# Antibody substitutions against a ComEA family DNA-binding protein

Target, a ComEA family protein from Oscillospiraceae: MIIGYNAFFVPDASGYQYFAASQAEIAVDSGADKTESPAIGVVNINTASEEELDTLPGIGPAIAAEIIAYREENGPFRSPEEIMSVNRIGEKTFEKMKAYITV

Starting antibody Fv: VH: QVQLVQSGAEVKKPGSSVKVSCKASGGSIKYYHIGWVRQAPGQGLEWVGSVLVVINLANYARKFQGRVTITADKSSNIAYMELTSLRFEDTAVYYCARIDNDDDDSSDSYNPYGMDVWGQGTTVTVSS VL: QSALTQPPSASGSPGQSVTISCTGTYNDIDYYDYISWYQQHAGKVPKLMIFEVSKRPSGVPDRFSGSKSGNTASLTVSGLQAEDEADYYCSSRISNSMIFVFGGGTKLTVL

Modelled complex:
């Protein structure tokens, strides 16, 4: 993948405009898998703060805290779908957020 | 209306294994957990474990760790529970149940962490 | 060695109220969450009566109510009717896991 570049550009605070800046750069793959490059507004559920998680559709402060508690107790999510083991997150809530999350 | 239909009764010898199936109809179980609960004759309900169907992620009660395997096939809409090294005390009715952990009350099934749909039960008898 | 303790039996006359307790044996009020109650008539599959401590699924009459104080959940059946005679089980999810526990069950007799 890309050698890490560390650019935090937030030109407008009104939307979900984040990069995956916690990855310090680097090296990667051609035809690299369908898990594409990060889009503006995509949240990594393994590294996101409670405030970042709270920005997801269907997720308020209480559910964001549950996500944090789950990953602290059970280790990092292995796929985005594992978030449906978190309190109060099932199919309908997952469908609201699934385009905006990654692992 | 989702319905869960389980495989038929089994008579097994001690030390053998049993695999019970739980097939869903009338709706997909792909994004649900399927739990397994057993009830020995004259006894109460006992949790065995569950699986998140879409990724086959299972959790087991400590008592069954090492002897139980719970799996699912999301494409066929079936969950399975396999119990090995059977003992006489494993004689029980084994139920599957759907678990919805969603906090969204917009549809016909809003019962977070309630087991709202149950299979009919599968009697497993362990006898020599 | 149930993690939730229920009285083995309870009884009441028609029209009265009965409360069934469910007490956690682990002494941490955050250890048990998502308390549910199940009714099981003889020879039948269990039926969900209460979820999330006090909420009723569609179709369950409002004479079934649930509550919690500290480490004890309660199911109250008011306006008792003959068809309420059944076994009742509480269940709890263990904090932030997909592990559940059941109480030992309470046989409710309607006198």
């Amino acid at each position: 993948m890309i050698i890490g570049y560390n650019a935090f550009f937030v030109p407008d605070a009104s939307g979900y405009q984040y990069f995956a800046a916690s990855q310090a750069e680097i090296a990667v793959d051609s035809g690299a898998d369908k898990t594409e490059s990060p889009a503006i507004g995509v949240v990594n559920i393994n590294t996101a703060s409670e405030e970042e998680l709270d920005t997801l559709p269907g997720i308020g402060p209480a559910i964001a805290a549950e996500i944090i508690a789950y990953r602290e107790e059970n280790g990092p999510f292995r796929s985005p779908e594992e978030i449906m083991s978190v309190n109060r997150i099932g199919e309908k809530t997952f469908e609201k957020m699934k385009a905006y999350i990654t692992v | 209306q989702v319905q869960l239909v389980q495989s038929g009764a089994e008579v097994k010898k001690p030390g053998s294994s049993v695999k019970v199936s739980c097939k869903a109809s009338g709706g997909s179980i792909k994004y649900y957990h399927i739990g397994w609960v057993r009830q020995a004759p004259g006894q109460g309900l006992e949790w065995v474990g569950s699986v998140l169907v879409v990724i086959n992620l299972a959790n087991y009660a400590r008592k069954f760790q090492g002897r139980v395997t719970i799996t699912a096939d999301k494409s066929s809409n079936i969950a399975y529970m396999e119990l090995t090294s059977l003992r006489f005390e494993d004689t029980a009715v084994y139920y599957c149940a759907r678990i919805d952990n969603d906090d969204d009350d917009s549809s016909d099934s809003y019962n977070p962490y309630g087991m709202d749909v149950w299979g009919q039960g599968t009697t497993v008898t362990v006898s020599s | 060695q149930s993690a939730l303790t229920q009285p083995p039996s309870a009884s009441g006359s028609p029209g009265q109220s009965v409360t069934i307790s469910c007490t956690g044996t682990y002494n941490d009020i955050d250890y048990y969450d998502y308390i549910s109650w199940y009714q099981q008539h003889a020879g039948k599959v269990p039926k969900l009566m209460i979820f999330e401590v006090s909420k009723r699924p569609s179709g369950v009459p409002d004479r079934f109510s649930g509550s919690k104080s500290g480490n004890t959940a309660s199911l109250t059946v008011s306006g008792l009717q003959a068809e309420d005679e059944a076994d009742y089980y509480c269940s709890s999810r263990i904090s932030n896991s997909m592990i559940f526990v059941f109480g030992g069950g309470t046989k409710l007799t309607v006198l």

The site centres on the target's Val86–Gly90 loop and its flanking helices, which carry Glu81, Met84, Glu91 and Lys92. Numbering is sequential along each chain. All structures and outcomes here come from computation, not from measurement. Each variant is compared with the baseline, the best design up to that point.

## CDR-L3, CDR-H1 and CDR-H2

Q: Light Ser97 has no steady target contact. What does S97K do?

A: The variant is predicted to bind better and becomes the baseline. The pose shifts, light Lys97 packs against target Asn74, and heavy Tyr113 gains a hydrogen bond to the target Arg88 backbone. The longer side chain probably reaches surface that serine cannot.

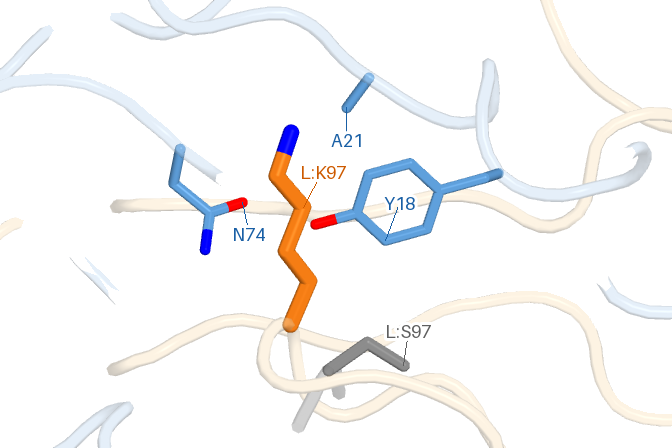
Light S97K near target Tyr18 and Asn74, with the old binder overlaid on the new pose (old side chain gray, new orange, target blue). Dashes in these pictures mark polar contacts in a single prediction; the text counts only contacts that most of the models share.

Q: Heavy His33 hydrogen-bonds to the target Met84 backbone and packs against target Ser85. Can H33N serve?

A: Predicted binding is far worse, with no reliable pose. Asparagine can also donate hydrogen bonds, but may lack the ring's reach and packing surface.

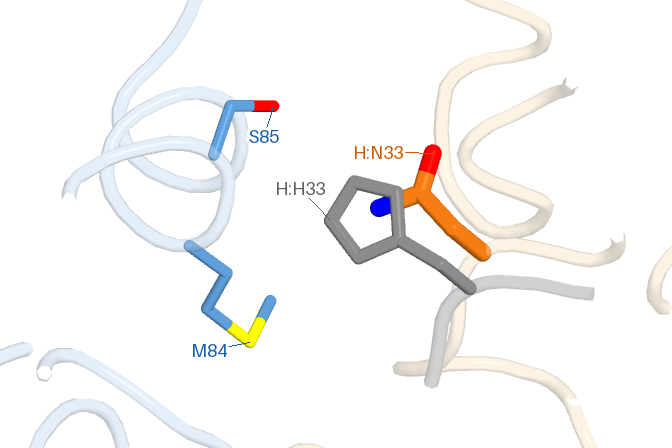
Heavy H33N beside target Met84 and Ser85.

Q: Heavy Val54 rests against target Glu81. What follows from V54H?

A: This variant is predicted to bind far worse and has no trustworthy placement. A larger, polar ring may not fit where compact valine sits.

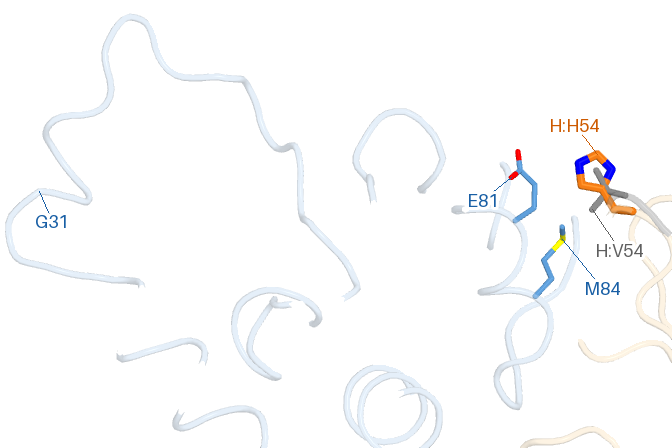
Heavy V54H near target Glu81 and Met84.

## CDR-H3 and its surroundings

Q: Heavy Asn101 hydrogen-bonds to the target backbone at Met84, Val86, Arg88 and Ile89. Heavy Asp102 bonds to the backbone of target Glu91–Thr93 and to the Thr93 side chain. How does N101G with D102F fare?

A: The pair is predicted to bind far worse, and the model settles on no pose. Neither new side chain can form those hydrogen bonds, a likely cause, though their effects cannot be separated.

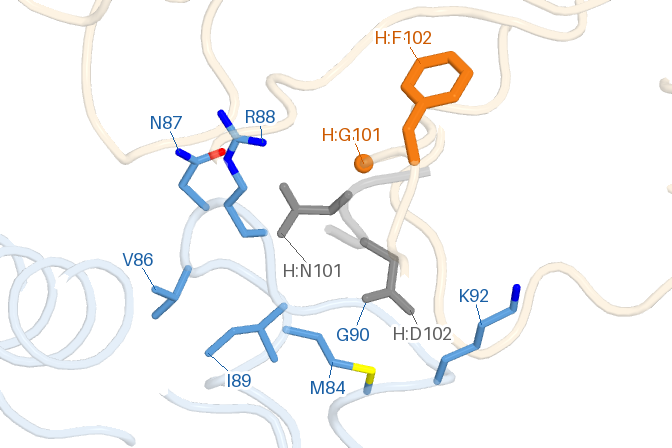
Heavy N101G and D102F against the target stretch from Met84 to Lys92.

Q: Heavy Asp103 packs on target Arg88 and pairs with it backbone to backbone; heavy Ser109 has no steady contact. What about D103Y with S109D?

A: Together they are predicted to bind better, and both enter the baseline. Heavy Tyr103 packs on Arg88 without the backbone bond, while heavy Asp109 grazes target Lys92. As the pose shifts, heavy Asp102 gains a bond to the target Gly90 backbone and heavy Asp104 loses its salt bridge to target Lys96. An aromatic face suits arginine's flat, charged end, but either substitution could be responsible.

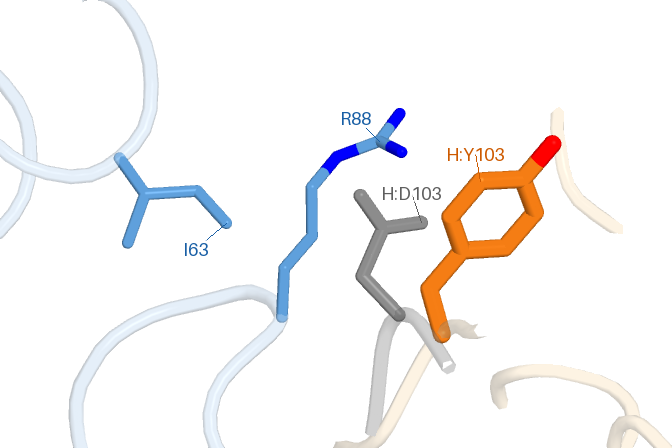
Heavy D103Y near target Ile63 and Arg88.

Q: Heavy Ala58 and Ile99 make no lasting target contact. What happens with A58P and I99V?

A: Predicted binding is about the same, so the baseline stays. Neither new residue engages the target, which probably explains the indifference, although the pose moves and heavy Tyr113 now packs on target Arg88.

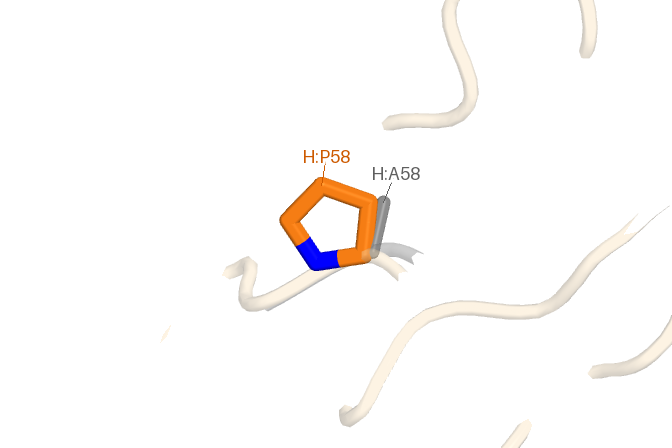
Heavy A58P, with no target residue close enough to draw.

Q: Heavy Tyr103 packs on target Arg88, and heavy Tyr113 brushes target Asn87. What is the effect of Y103L with Y113R?

A: The variant is predicted to bind worse. In a shifted pose, heavy Leu103 packs on target Ile63 and Arg88 and restores the backbone bond, while heavy Arg113 finds no steady partner. Losing the ring at 103 may matter, but the contacts do not clearly explain the decline.

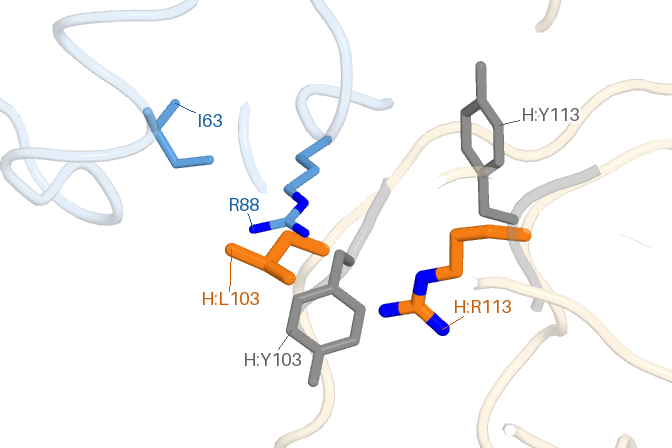
Heavy Y103L and Y113R near target Ile63 and Arg88, with the old binder overlaid on the new pose.

## Heavy and light chains around the central loop

Q: Light Tyr34 packs on target Asn87 and Arg88 and hydrogen-bonds to the latter. Light Asn96 touches target Tyr70 and bonds to target Glu73 and Asn74. How do Y34L and N96G compare?

A: Predicted binding hardly changes, and the baseline stands. Light Leu34 keeps only the Asn87 contact, and light Gly96 only its backbone bond to Asn74. The pose shifts, and light Lys97 picks up target Glu73. The lost contacts appear dispensable or compensated.

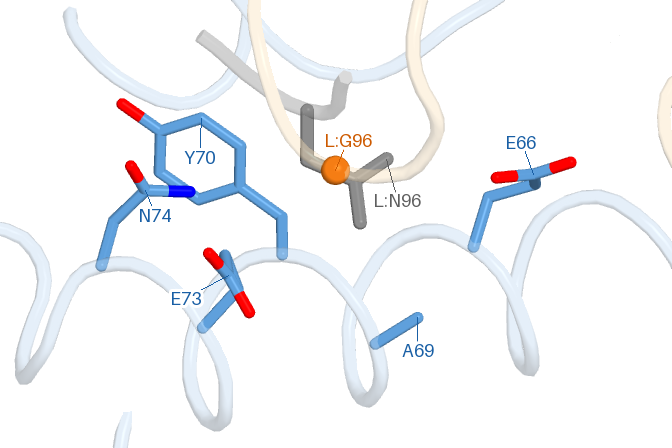
Light N96G near target Tyr70, Glu73 and Asn74.

Q: Heavy Tyr31 packs on target Met84, Glu91 and Phe94. Light Arg93 hydrogen-bonds to target Asn87 and the target Ser85 backbone. What comes of Y31F with R93G?

A: The combination is predicted to bind worse. In the new pose, heavy Phe31 retains Met84 and Glu91 but loses Phe94, and light Gly93 has no steady contact. Losing arginine's hydrogen bonds seems the larger change, though neither substitution is isolated.

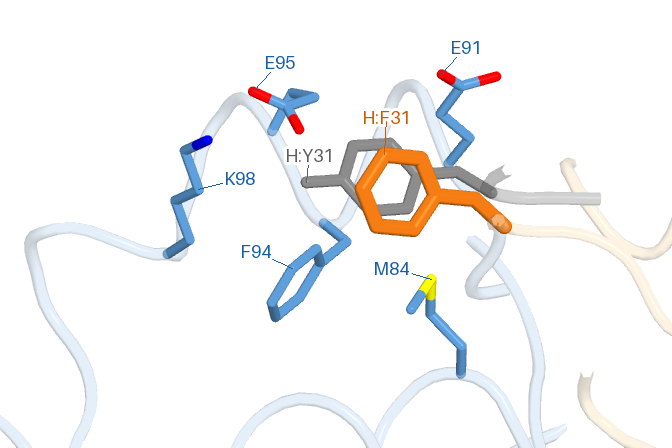
Heavy Y31F near target Met84, Glu91 and Phe94.

Q: Heavy Asp102 bonds to backbone at target Gly90, Lys92 and Thr93, and light Arg93 bonds to target Ser85 and Asn87. What if heavy D102N accompanies light R93M?

A: This pair is predicted to bind far worse. Heavy Asn102 bonds to the target Glu91 and Lys92 backbone but loses Thr93, and light Met93 only skims Asn87. The pose moves, and heavy Asn101 loses its backbone pairing with the loop. Aspartate's charge probably suits the exposed NH groups at the start of a helix better than an amide does, but the missing arginine may also contribute.

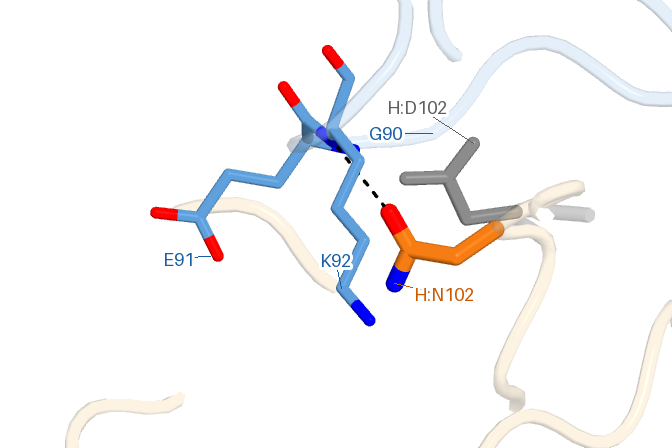
Heavy D102N near target Gly90, Glu91 and Lys92, with the old binder overlaid on the new pose.

Q: Heavy Leu52 packs on target Met84, and heavy Tyr103 on target Arg88. Where do L52I and Y103R lead?

A: They are predicted to bind far worse, without a dependable pose. The new arginine could repel Arg88, and isoleucine's earlier branching could disturb packing against Met84.

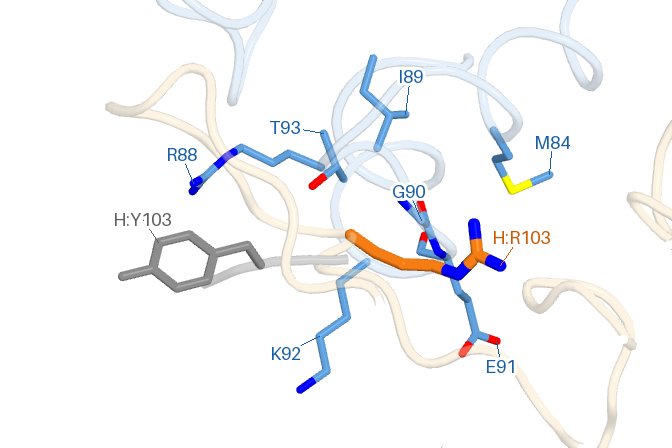
Heavy Y103R near target Arg88, with the variant overlaid on the earlier design's pose.

Q: Heavy Tyr113 brushes target Asn87, while light Tyr34 contacts both Asn87 and Arg88. What do heavy Y113K and light Y34D bring?

A: The variant is predicted to bind far better, and both substitutions join the baseline. The pose shifts: heavy Lys113 hydrogen-bonds to Asn87 and packs on Arg88, light Asp34 only grazes Asn87, and heavy Tyr31 adds target Glu95. Aspartate may offset nearby positive charge while making room for lysine. Charge at 113 seems an incomplete explanation, since arginine there found no partner, and the credit belongs to the pair.

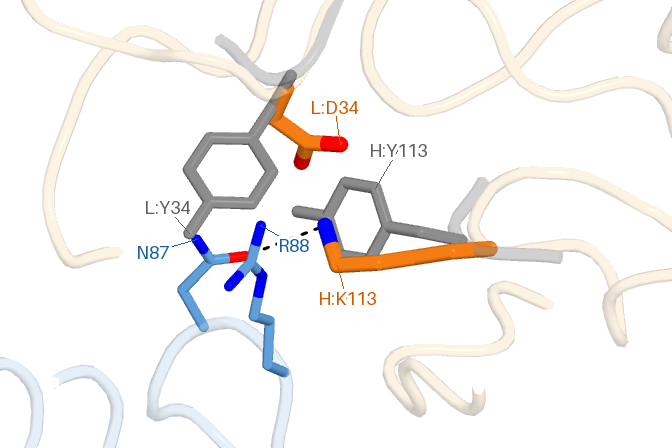
Light Y34D and heavy Y113K near target Asn87 and Arg88, with the old binder overlaid on the new pose.

## CDR-L1 and the CDR3 loops

Q: Neither light Ile29 nor light Tyr31 steadily touches the target. What results from I29N with Y31D?

A: Predicted binding is worse. The new residues also lack steady contacts, but the pose shifts and heavy Lys113 no longer packs on target Arg88. The effect is presumably indirect, perhaps through the shape of CDR-L1.

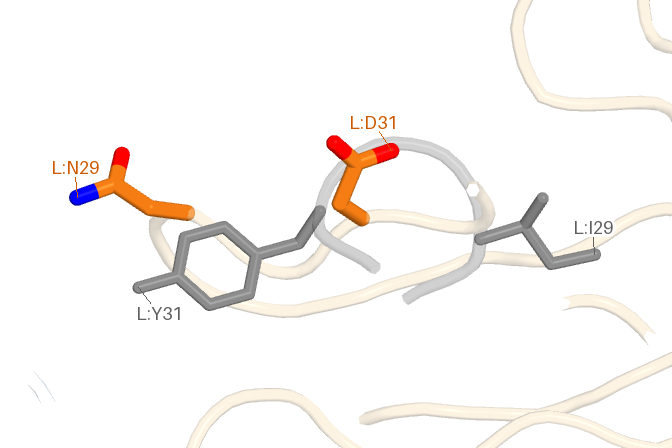
Light I29N and Y31D, with the old binder overlaid on the new pose and no target residue close enough to draw.

Q: Heavy Asn101 bonds to backbone at target Met84, Val86, Arg88 and Ile89, and light Phe100 lightly touches target Tyr16. How does heavy N101L with light F100M perform?

A: It is predicted to bind far worse, and no convincing pose emerges. Leucine is near asparagine in size but, like glycine, has no side-chain hydrogen bonds to offer. That is the likely cause, although the light-chain substitution may contribute.

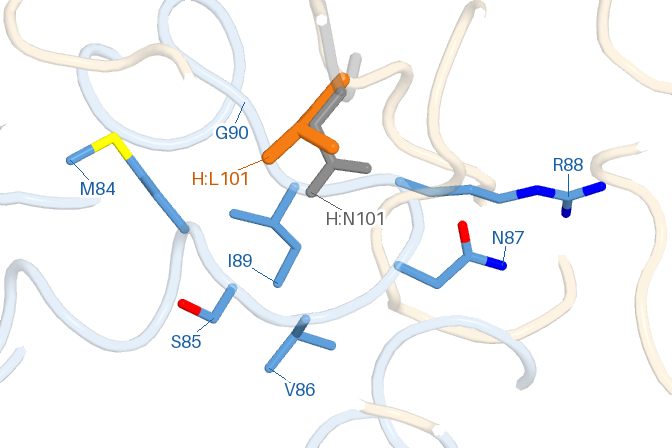
Heavy N101L against target Met84–Gly90, with the variant overlaid on the earlier design's pose.

## The whole interface

The best design carries heavy D103Y, S109D and Y113K with light Y34D and S97K. It is predicted to bind far better than the start, with a confidently modelled interface.

Its sequence: VH: QVQLVQSGAEVKKPGSSVKVSCKASGGSIKYYHIGWVRQAPGQGLEWVGSVLVVINLANYARKFQGRVTITADKSSNIAYMELTSLRFEDTAVYYCARIDNDYDDSSDDYNPKGMDVWGQGTTVTVSS VL: QSALTQPPSASGSPGQSVTISCTGTYNDIDYYDDISWYQQHAGKVPKLMIFEVSKRPSGVPDRFSGSKSGNTASLTVSGLQAEDEADYYCSSRISNKMIFVFGGGTKLTVL

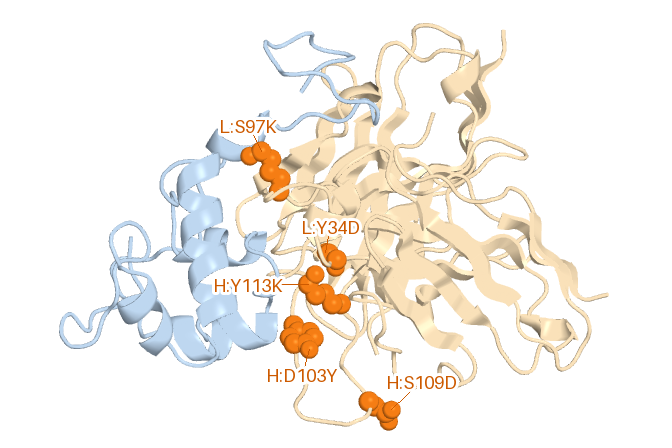
The final complex, with the target pale blue, the binder pale orange and the side chains that differ from the start as orange spheres.

The predictions favor polar side chains that satisfy the target's exposed backbone: heavy His33 at target Met84, heavy Asn101 along the central loop, and heavy Asp102 at the start of the following helix. Beside these, they favor aliphatic packing by heavy Leu52 and Val54 on target Met84 and Glu81, with heavy Tyr31 covering Met84 and Phe94.

Around target Asn87 and Arg88, the preferred set is an aromatic ring at heavy 103, hydrogen bonds from light Arg93, and heavy Lys113 together with light Asp34. At the edge, light Lys97 reaches target Asn74. Much of this evidence comes from paired substitutions, so individual roles remain inferences.

The predictions argue against removing the backbone-binding groups, putting a ring at heavy 54, or placing arginine at heavy 103 opposite target Arg88. They also caution against treating residues without contacts, such as light Ile29 and Tyr31, as free to change.